A nanobody against ADP-ribosylation factor

The nanobody covers a surface of ADP-ribosylation factor, a small eukaryotic GTPase, where a short helical stretch lies beside a beta strand. Aromatic and aliphatic side chains fill the middle of this patch, and basic residues line its edge. Every structure and binding effect described here is predicted by computation, not measured.

Target sequence: MGLALTKIWRNLFGKKDMRILMVGLDAAGKTTILYKLKLGEVVTTIPTIGFNVETVEYKNISFTVWDVGGQDKIRPLWRHYYSNTDGLIFVVDSNDRERINDARDELARMLSEDELRDAALLVFANKQDLPNAMSATDVTEKLQLSNIRNRHWYIQSTCATSGDGLYEGLDWLSRTLASKSSS

Starting nanobody sequence: QVQLQESGGGLVAAGGSLRLSCAASGNTFNIDVMGWYRQAPGKERELVASISSSGSTYYADSVKGRFTISRDNAKNTVYLAMASLKPEDTAVYYCAALEPRYVGGRIYPGGMKLYWGQGTQVTVSS

The predicted pose of the binder on its target:
Amino acid sequence: MGLALTKIWRNLFGKKDMRILMVGLDAAGKTTILYKLKLGEVVTTIPTIGFNVETVEYKNISFTVWDVGGQDKIRPLWRHYYSNTDGLIFVVDSNDRERINDARDELARMLSEDELRDAALLVFANKQDLPNAMSATDVTEKLQLSNIRNRHWYIQSTCATSGDGLYEGLDWLSRTLASKSSS
Amino acid sequence: QVQLQESGGGLVAAGGSLRLSCAASGNTFNIDVMGWYRQAPGKERELVASISSSGSTYYADSVKGRFTISRDNAKNTVYLAMASLKPEDTAVYYCAALEPRYVGGRIYPGGMKLYWGQGTQVTVSS
């Protein structure tokens, strides 16, 4: 997992700066994904202290964690940090039926932002290791992804703790961003 | 600890203008985005305009073309010039300052802090 993810990262961003934003509701697994991605980079090319950004000539993923109470007032200000975002990774807890509609509403708000209009969308339907998790098909329906127009999107089932699905999702994103940058 | 002090509110006739100011003091070194929110009676506090330390701006649709946000980084002060005011602009206006969270040189939005001023009343009479 680490070496394969690092290889994708290097191939995708070898010559061109790319900005990728990872978002989702709290507890969806974003921190675990970050840990998996950073460990892969640290093993191959960069010093291990604090995930030093100055040593990455390649882009890192920006991560957003929503605190429902406080985040409502902060979230509109995040647009100042979204400029020139090439890819958006939306992480959803596939087992959290209580908040899947909140996740849908959050995703819709983000896709409506002018700063994100051209970003490719990768959805990680995370926590697929849980026995009652919604399938990727169920998540697609609940998030209303089939209604998306004029945007490249893809959904990938993942288990962030094992790393399952991360390579496949990032492979799709890297190919999609490479094809867009050629124009 | 960051402290925000608003000024410039008041009563103005419809079509009139006001200029709000907000000075930040305290540990301001990490403040990046500053902005103005407003809260009308019985409504949620909503973002009106915001500006980054680099000068990038955002405006709510309801105020585009009428309001202008600006900033003096040396004074840690943000301004809101409000023109063509309407009765629906009546609200308490709050200054806000956002302290970003960086992890490894990247923005970490989940750890950001938002500081609030005490608010200043703007009343637009018809």

Residues are numbered sequentially along each chain, without an antibody numbering scheme. In the starting model, binder V33 lies against target L77, H80 and Y81, while binder D32 and S50 donate or accept hydrogen bonds with Y81 and H80, respectively. The binder's CDR3 loop covers target T64, I74, W78 and Y81, and its framework meets target K73, P76 and L77. Each round makes one or more replacements in the binder and is compared with the running best, initially the starting design.

Round 1 combines V33->N, I51->T and P100->Y. V33, in CDR1, sits against target L77, H80 and Y81; I51, in CDR2, grazes target H80; and P100, in CDR3, rests on target Y81. The variant is predicted to bind worse and is set aside. It cannot be placed reliably on the target, so its contacts are unknown. A polar amide at position 33 may suit the largely nonpolar patch poorly, but the three effects cannot be separated.

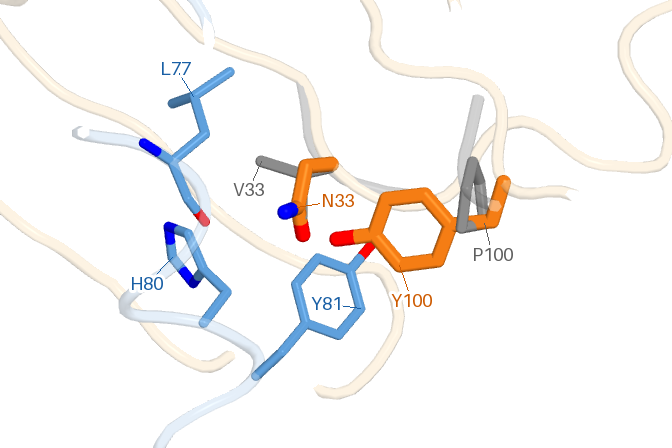
V33->N and P100->Y near target L77, H80 and Y81, with old side chains in gray, new ones in orange and target residues in blue. Here and below, any dashes link polar atoms that lie close in one sampled model; a bond that most other predictions lack is treated as absent in the text.

Round 2 makes S56->L at a CDR2 serine that only brushes target H80. Predicted binding is essentially unchanged, and the running best keeps serine. The leucine is just as peripheral. Binder Y58 gains contact with target H80 and E115, while the backbone of binder R45 loses its hydrogen bond to target K73. The added nonpolar bulk seems to find little to cover.

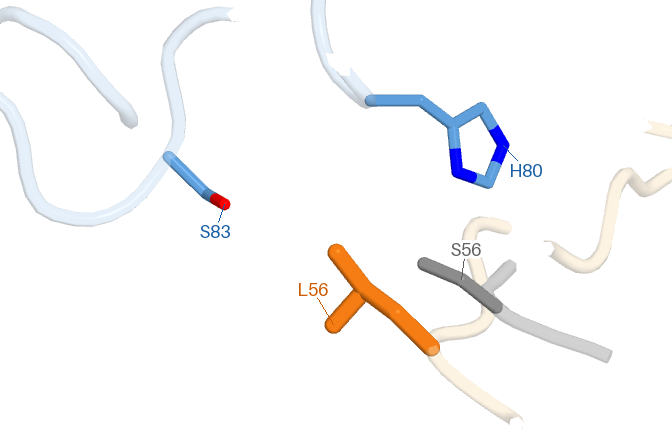
S56->L beside target H80 and S83.

Round 3 tests I107->H in CDR3, where the isoleucine leans on target Y81. The variant scores above the starting design and becomes the running best. The histidine has no persistent contact with the target, but the nanobody shifts: binder M112 reaches target W66, and binder L98 leaves target I74. The benefit may come from this repositioning, although the contacts do not clearly explain it.

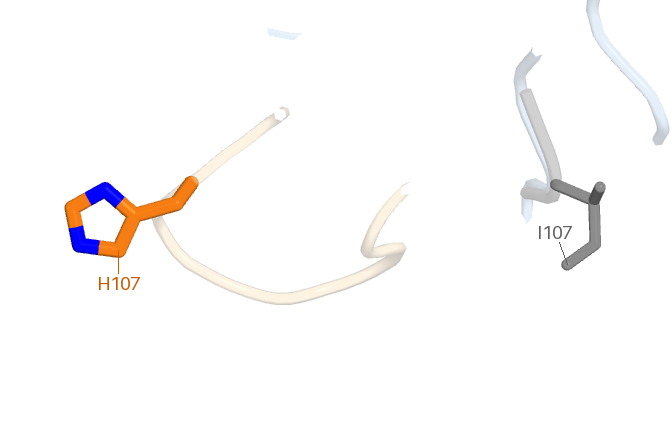
I107->H with the two binders superimposed and no target residue near enough to draw.

Round 4 introduces S50->Y. This CDR2 serine lies against target H80 and forms a hydrogen bond with it. The replacement is predicted to destabilize the complex severely and is discarded. No dependable binding arrangement emerges. Serine holds its hydroxyl close to the backbone, whereas tyrosine carries one at the far end of a large ring, so the replacement probably breaks the hydrogen bond and may also crowd the target helix.

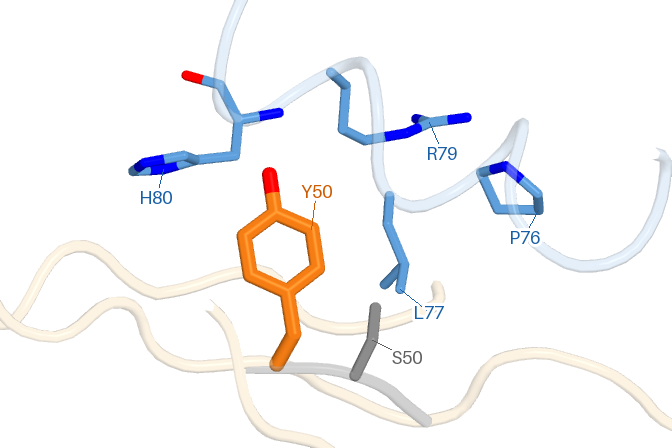
S50->Y with target P76, L77, R79 and H80.

Round 5 makes P100->F, at a proline that now has only glancing contact with target Y81. Predicted binding is improved, and F100 joins H107 in the running best. The phenyl ring lies against target T64, V65, W66 and Y81, although binder L98 loses contact with Y81. The likely reason is that a large aromatic side chain spans the strand and the helix, covering nonpolar surface that proline cannot reach. This also cautions against blaming the similar tyrosine for the result of round 1.

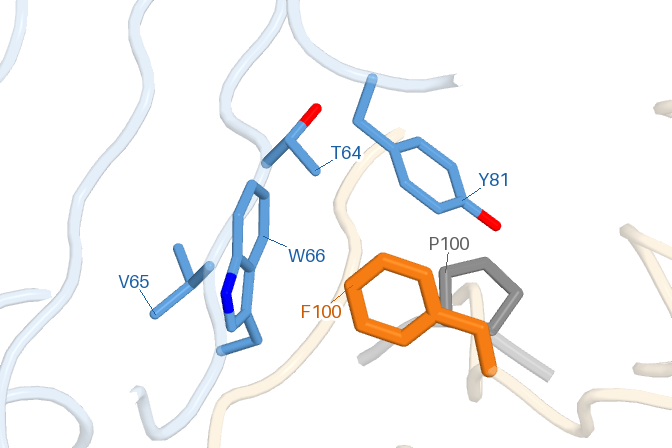
P100->F with target T64, V65, W66 and Y81.

Round 6 reverses a charge in CDR3 with R106->D, where the arginine has no lasting contact with the target. The variant scores about level with the running best and is not retained. The nanobody shifts and binder Y102 meets target L34, but the aspartate finds no steady partner. With neither side chain engaged, the charge appears to matter little in this setting.

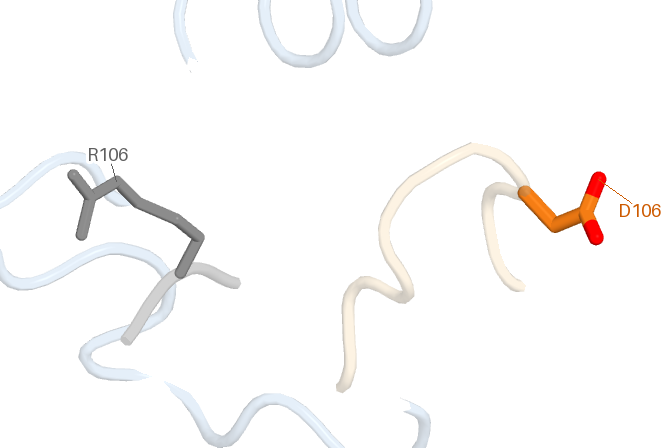
R106->D with the two binders superimposed and no target residue within drawing distance.

Round 7 brings together L98->Y, R101->G and H107->Y, all in CDR3. L98 contacts target I74 and L77, while R101 and H107 have no consistent partners on the target. The combination is expected to reduce affinity sharply and is dropped. Its position on the target is uncertain. Tyrosine may be too large for the aliphatic site that L98 occupies, and glycine may loosen the loop, but no single replacement can be held responsible.

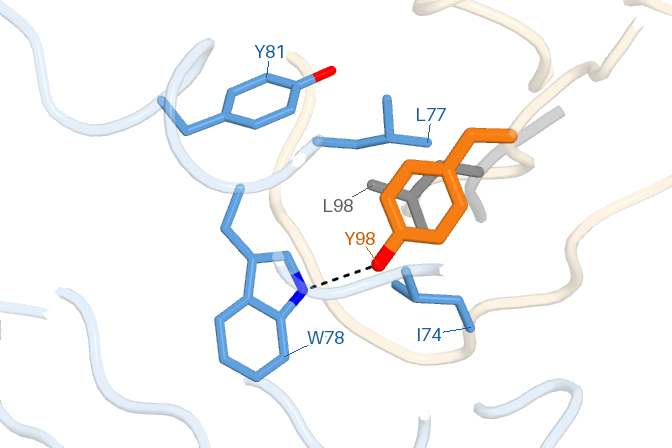
L98->Y with target I74, L77, W78 and Y81.

Round 8 combines V33->N, T57->Y and L114->F. V33 rests on target L77, H80 and Y81, T57 skims target H80, and L114 lies against target K73 and I74. This variant scores far below the running best, which stands. The model offers no trustworthy arrangement of the two chains. The asparagine shared with round 1 again raises suspicion about polarity at position 33, though the two added rings could also contribute.

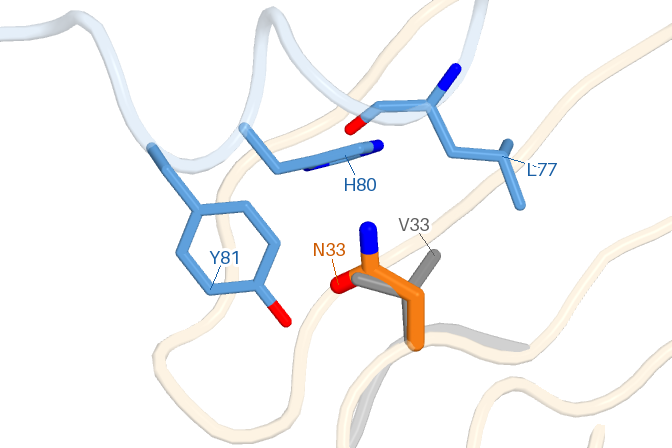
V33->N superimposed on the running best, with target L77, H80 and Y81.

Round 9 makes V33->I alone, adding a methylene group to the valine that contacts target L77, H80 and Y81. The variant is predicted to bind about as well as the running best, so valine stays. Despite a shift of the nanobody, isoleucine touches the same target residues. Both side chains are nonpolar and beta-branched, which probably explains why they are interchangeable here.

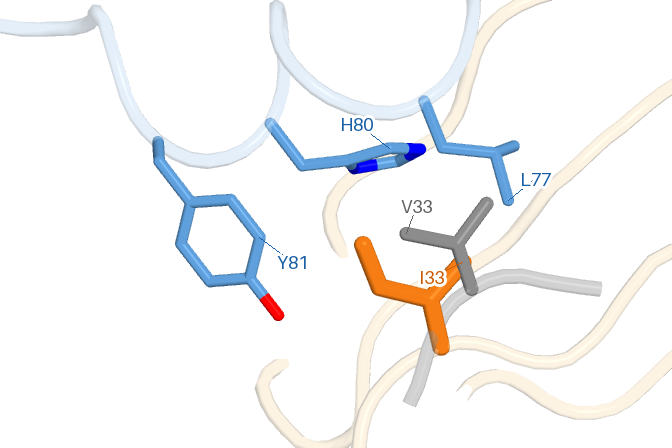
V33->I with target L77, H80 and Y81.

Round 10 tests V33->F, S52->Q and R106->W. V33 sits on the target's L77, H80 and Y81 patch, S52 lightly touches target H80, and R106 has no stable contact. Predicted binding is greatly reduced, and none of the three is kept. No credible placement is found. All three residues differ substantially in shape from those they replace, and a phenyl ring may exceed the space at position 33, although this is not tested alone.

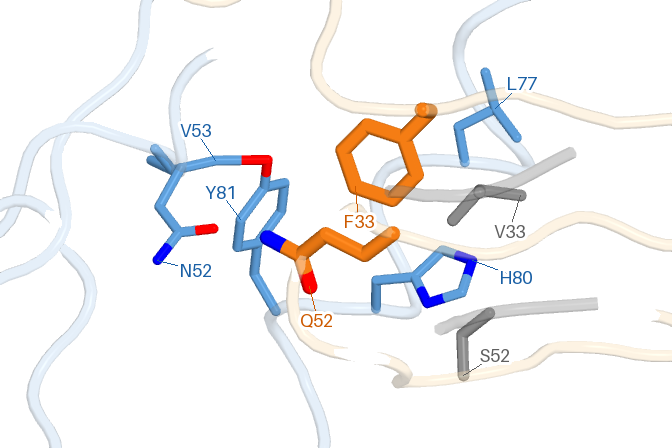
V33->F and S52->Q with target N52, V53, L77, H80 and Y81.

Round 11 applies V33->D, S50->V and I51->Y. The old residues all meet target H80: V33 as part of its contact with L77 and Y81, S50 through packing and a hydrogen bond, and I51 only marginally. The variant is predicted to bind much worse and is rejected. Its contacts cannot be assigned with confidence. Placing a charge against nonpolar surface and removing the serine hydroxyl are both plausible causes.

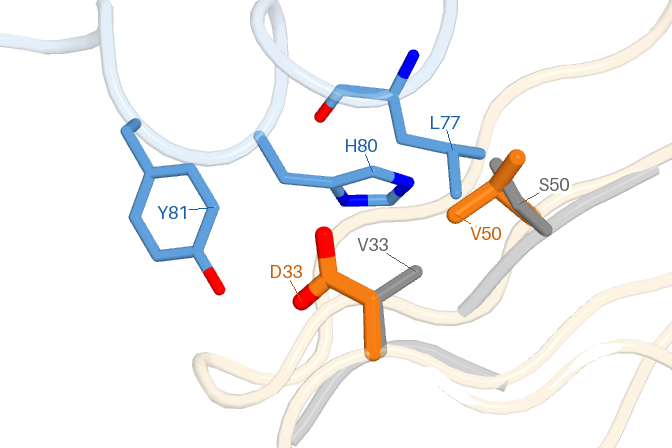
V33->D and S50->V superimposed on the running best, with target L77, H80 and Y81.

Round 12 makes Y108->H, at a CDR3 tyrosine in slight contact with target G40. Predicted binding shows no appreciable change, and tyrosine is retained. The nanobody shifts, and the histidine makes no sustained contact with the target. The tyrosine presumably contributes little at this stage, leaving little to lose.

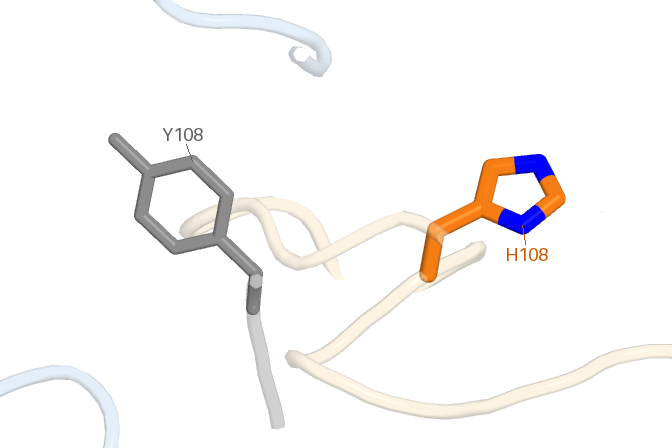
Y108->H with the two binders superimposed and no target residue close enough to appear.

Round 13 combines D32->E, S52->T and R101->G. D32 forms a hydrogen bond with target Y81, S52 sits at the fringe of target H80, and R101 has no regular partner. Together they are predicted to destabilize the complex strongly, and the running best is unchanged. The chains adopt no reliable arrangement. Although two of the replacements are conservative, the longer glutamate could misplace the carboxylate that meets Y81. The glycine, shared with round 7, is another candidate.

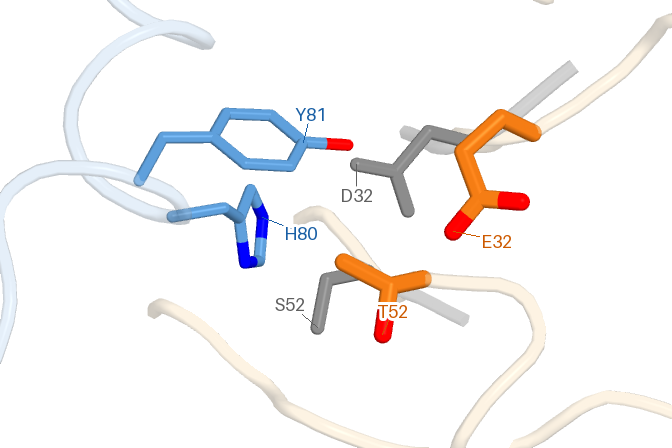
D32->E and S52->T with target H80 and Y81.

Round 14 introduces I51->T, Y102->R and R106->D. I51 makes only faint contact with target H80, and neither Y102 nor R106 holds a steady contact. The combination is expected to enhance affinity and becomes the running best. The nanobody shifts, D106 forms a salt bridge with target K38, and the backbone of binder H107 makes a hydrogen bond to the backbone of target V65. T51 remains marginal and R102 remains unengaged. The new polar links probably help fix CDR3 in place, but R106->D alone was neutral in round 6 and formed no salt bridge, so the gain belongs to the combination.

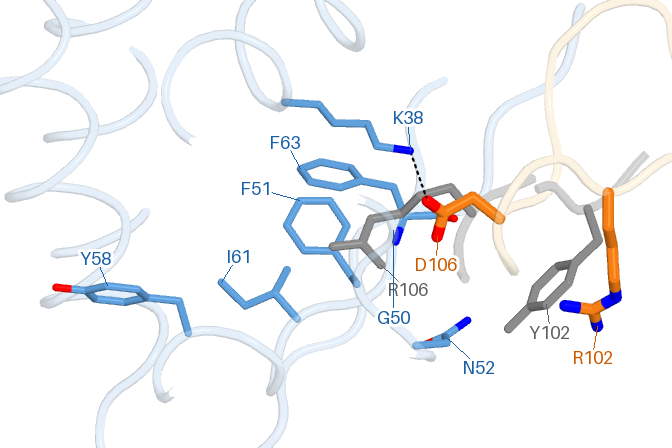
R106->D and Y102->R with target residues including K38, F51, I61 and F63.

Round 15 tests S50->A, D106->E and L114->M. S50 has its hydrogen bond to target H80, D106 pairs with target K38, and L114 contacts target K73 and I74. The variant scores far below the running best and is not carried forward. No convincing complex is modelled. Alanine cannot make the hydrogen bond, which offers a common explanation for the tyrosine, valine and alanine variants at position 50. The altered reach at position 106 or flexibility at position 114 may also matter.

The figure for this round shows one replacement.

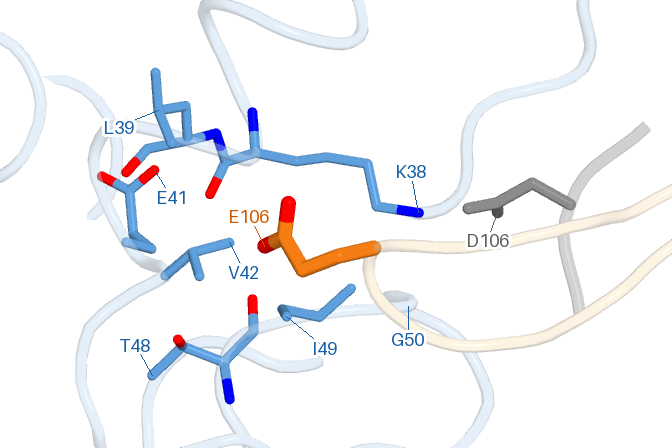
D106->E superimposed on the running best, with target residues including K38, L39, E41 and V42.

The best design overall is that of round 14, carrying I51->T, P100->F, Y102->R, R106->D and I107->H. It is predicted to bind much better than the starting nanobody, with moderate confidence in the modelled interface.

Final nanobody sequence: QVQLQESGGGLVAAGGSLRLSCAASGNTFNIDVMGWYRQAPGKERELVASTSSSGSTYYADSVKGRFTISRDNAKNTVYLAMASLKPEDTAVYYCAALEFRRVGGDHYPGGMKLYWGQGTQVTVSS

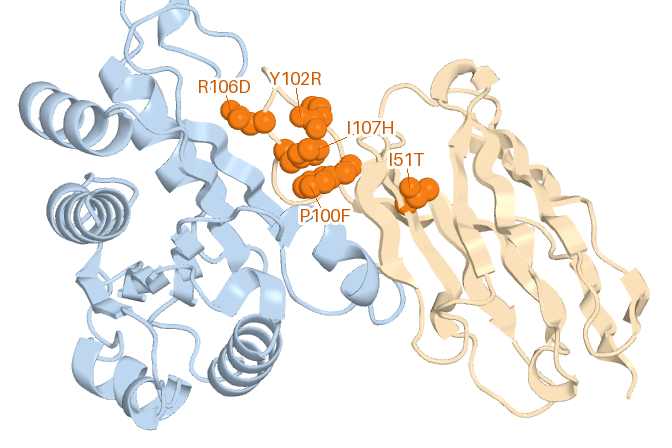
The final complex, with the target in pale blue, the binder in pale orange and side chains that differ from the start as orange spheres.

The predictions favor a binder that covers the target's W66, I74, L77, W78, H80 and Y81 with closely fitted side chains. At binder position 33, valine or isoleucine suits L77, H80 and Y81. Serine at position 50 supplies a short hydrogen bond partner for H80, and phenylalanine at position 100 spans T64, W66 and Y81. Binder L98, M112 and L114 provide nonpolar cover around target I74. Around this center, the model retains hydrogen bonds from binder D32 to target Y81 and from binder Y37 and R45 to target K73. Histidine is favored over isoleucine at position 107, and aspartate at position 106 pairs with target K38 when accompanied by T51 and R102.

The clearest thing to avoid is a bulky residue in place of S50. The predictions also disfavor variants that remove its hydroxyl, put polar or aromatic residues at position 33, enlarge L98, lengthen D32, replace L114 or put glycine at position 101, though these warnings all rest on combined replacements.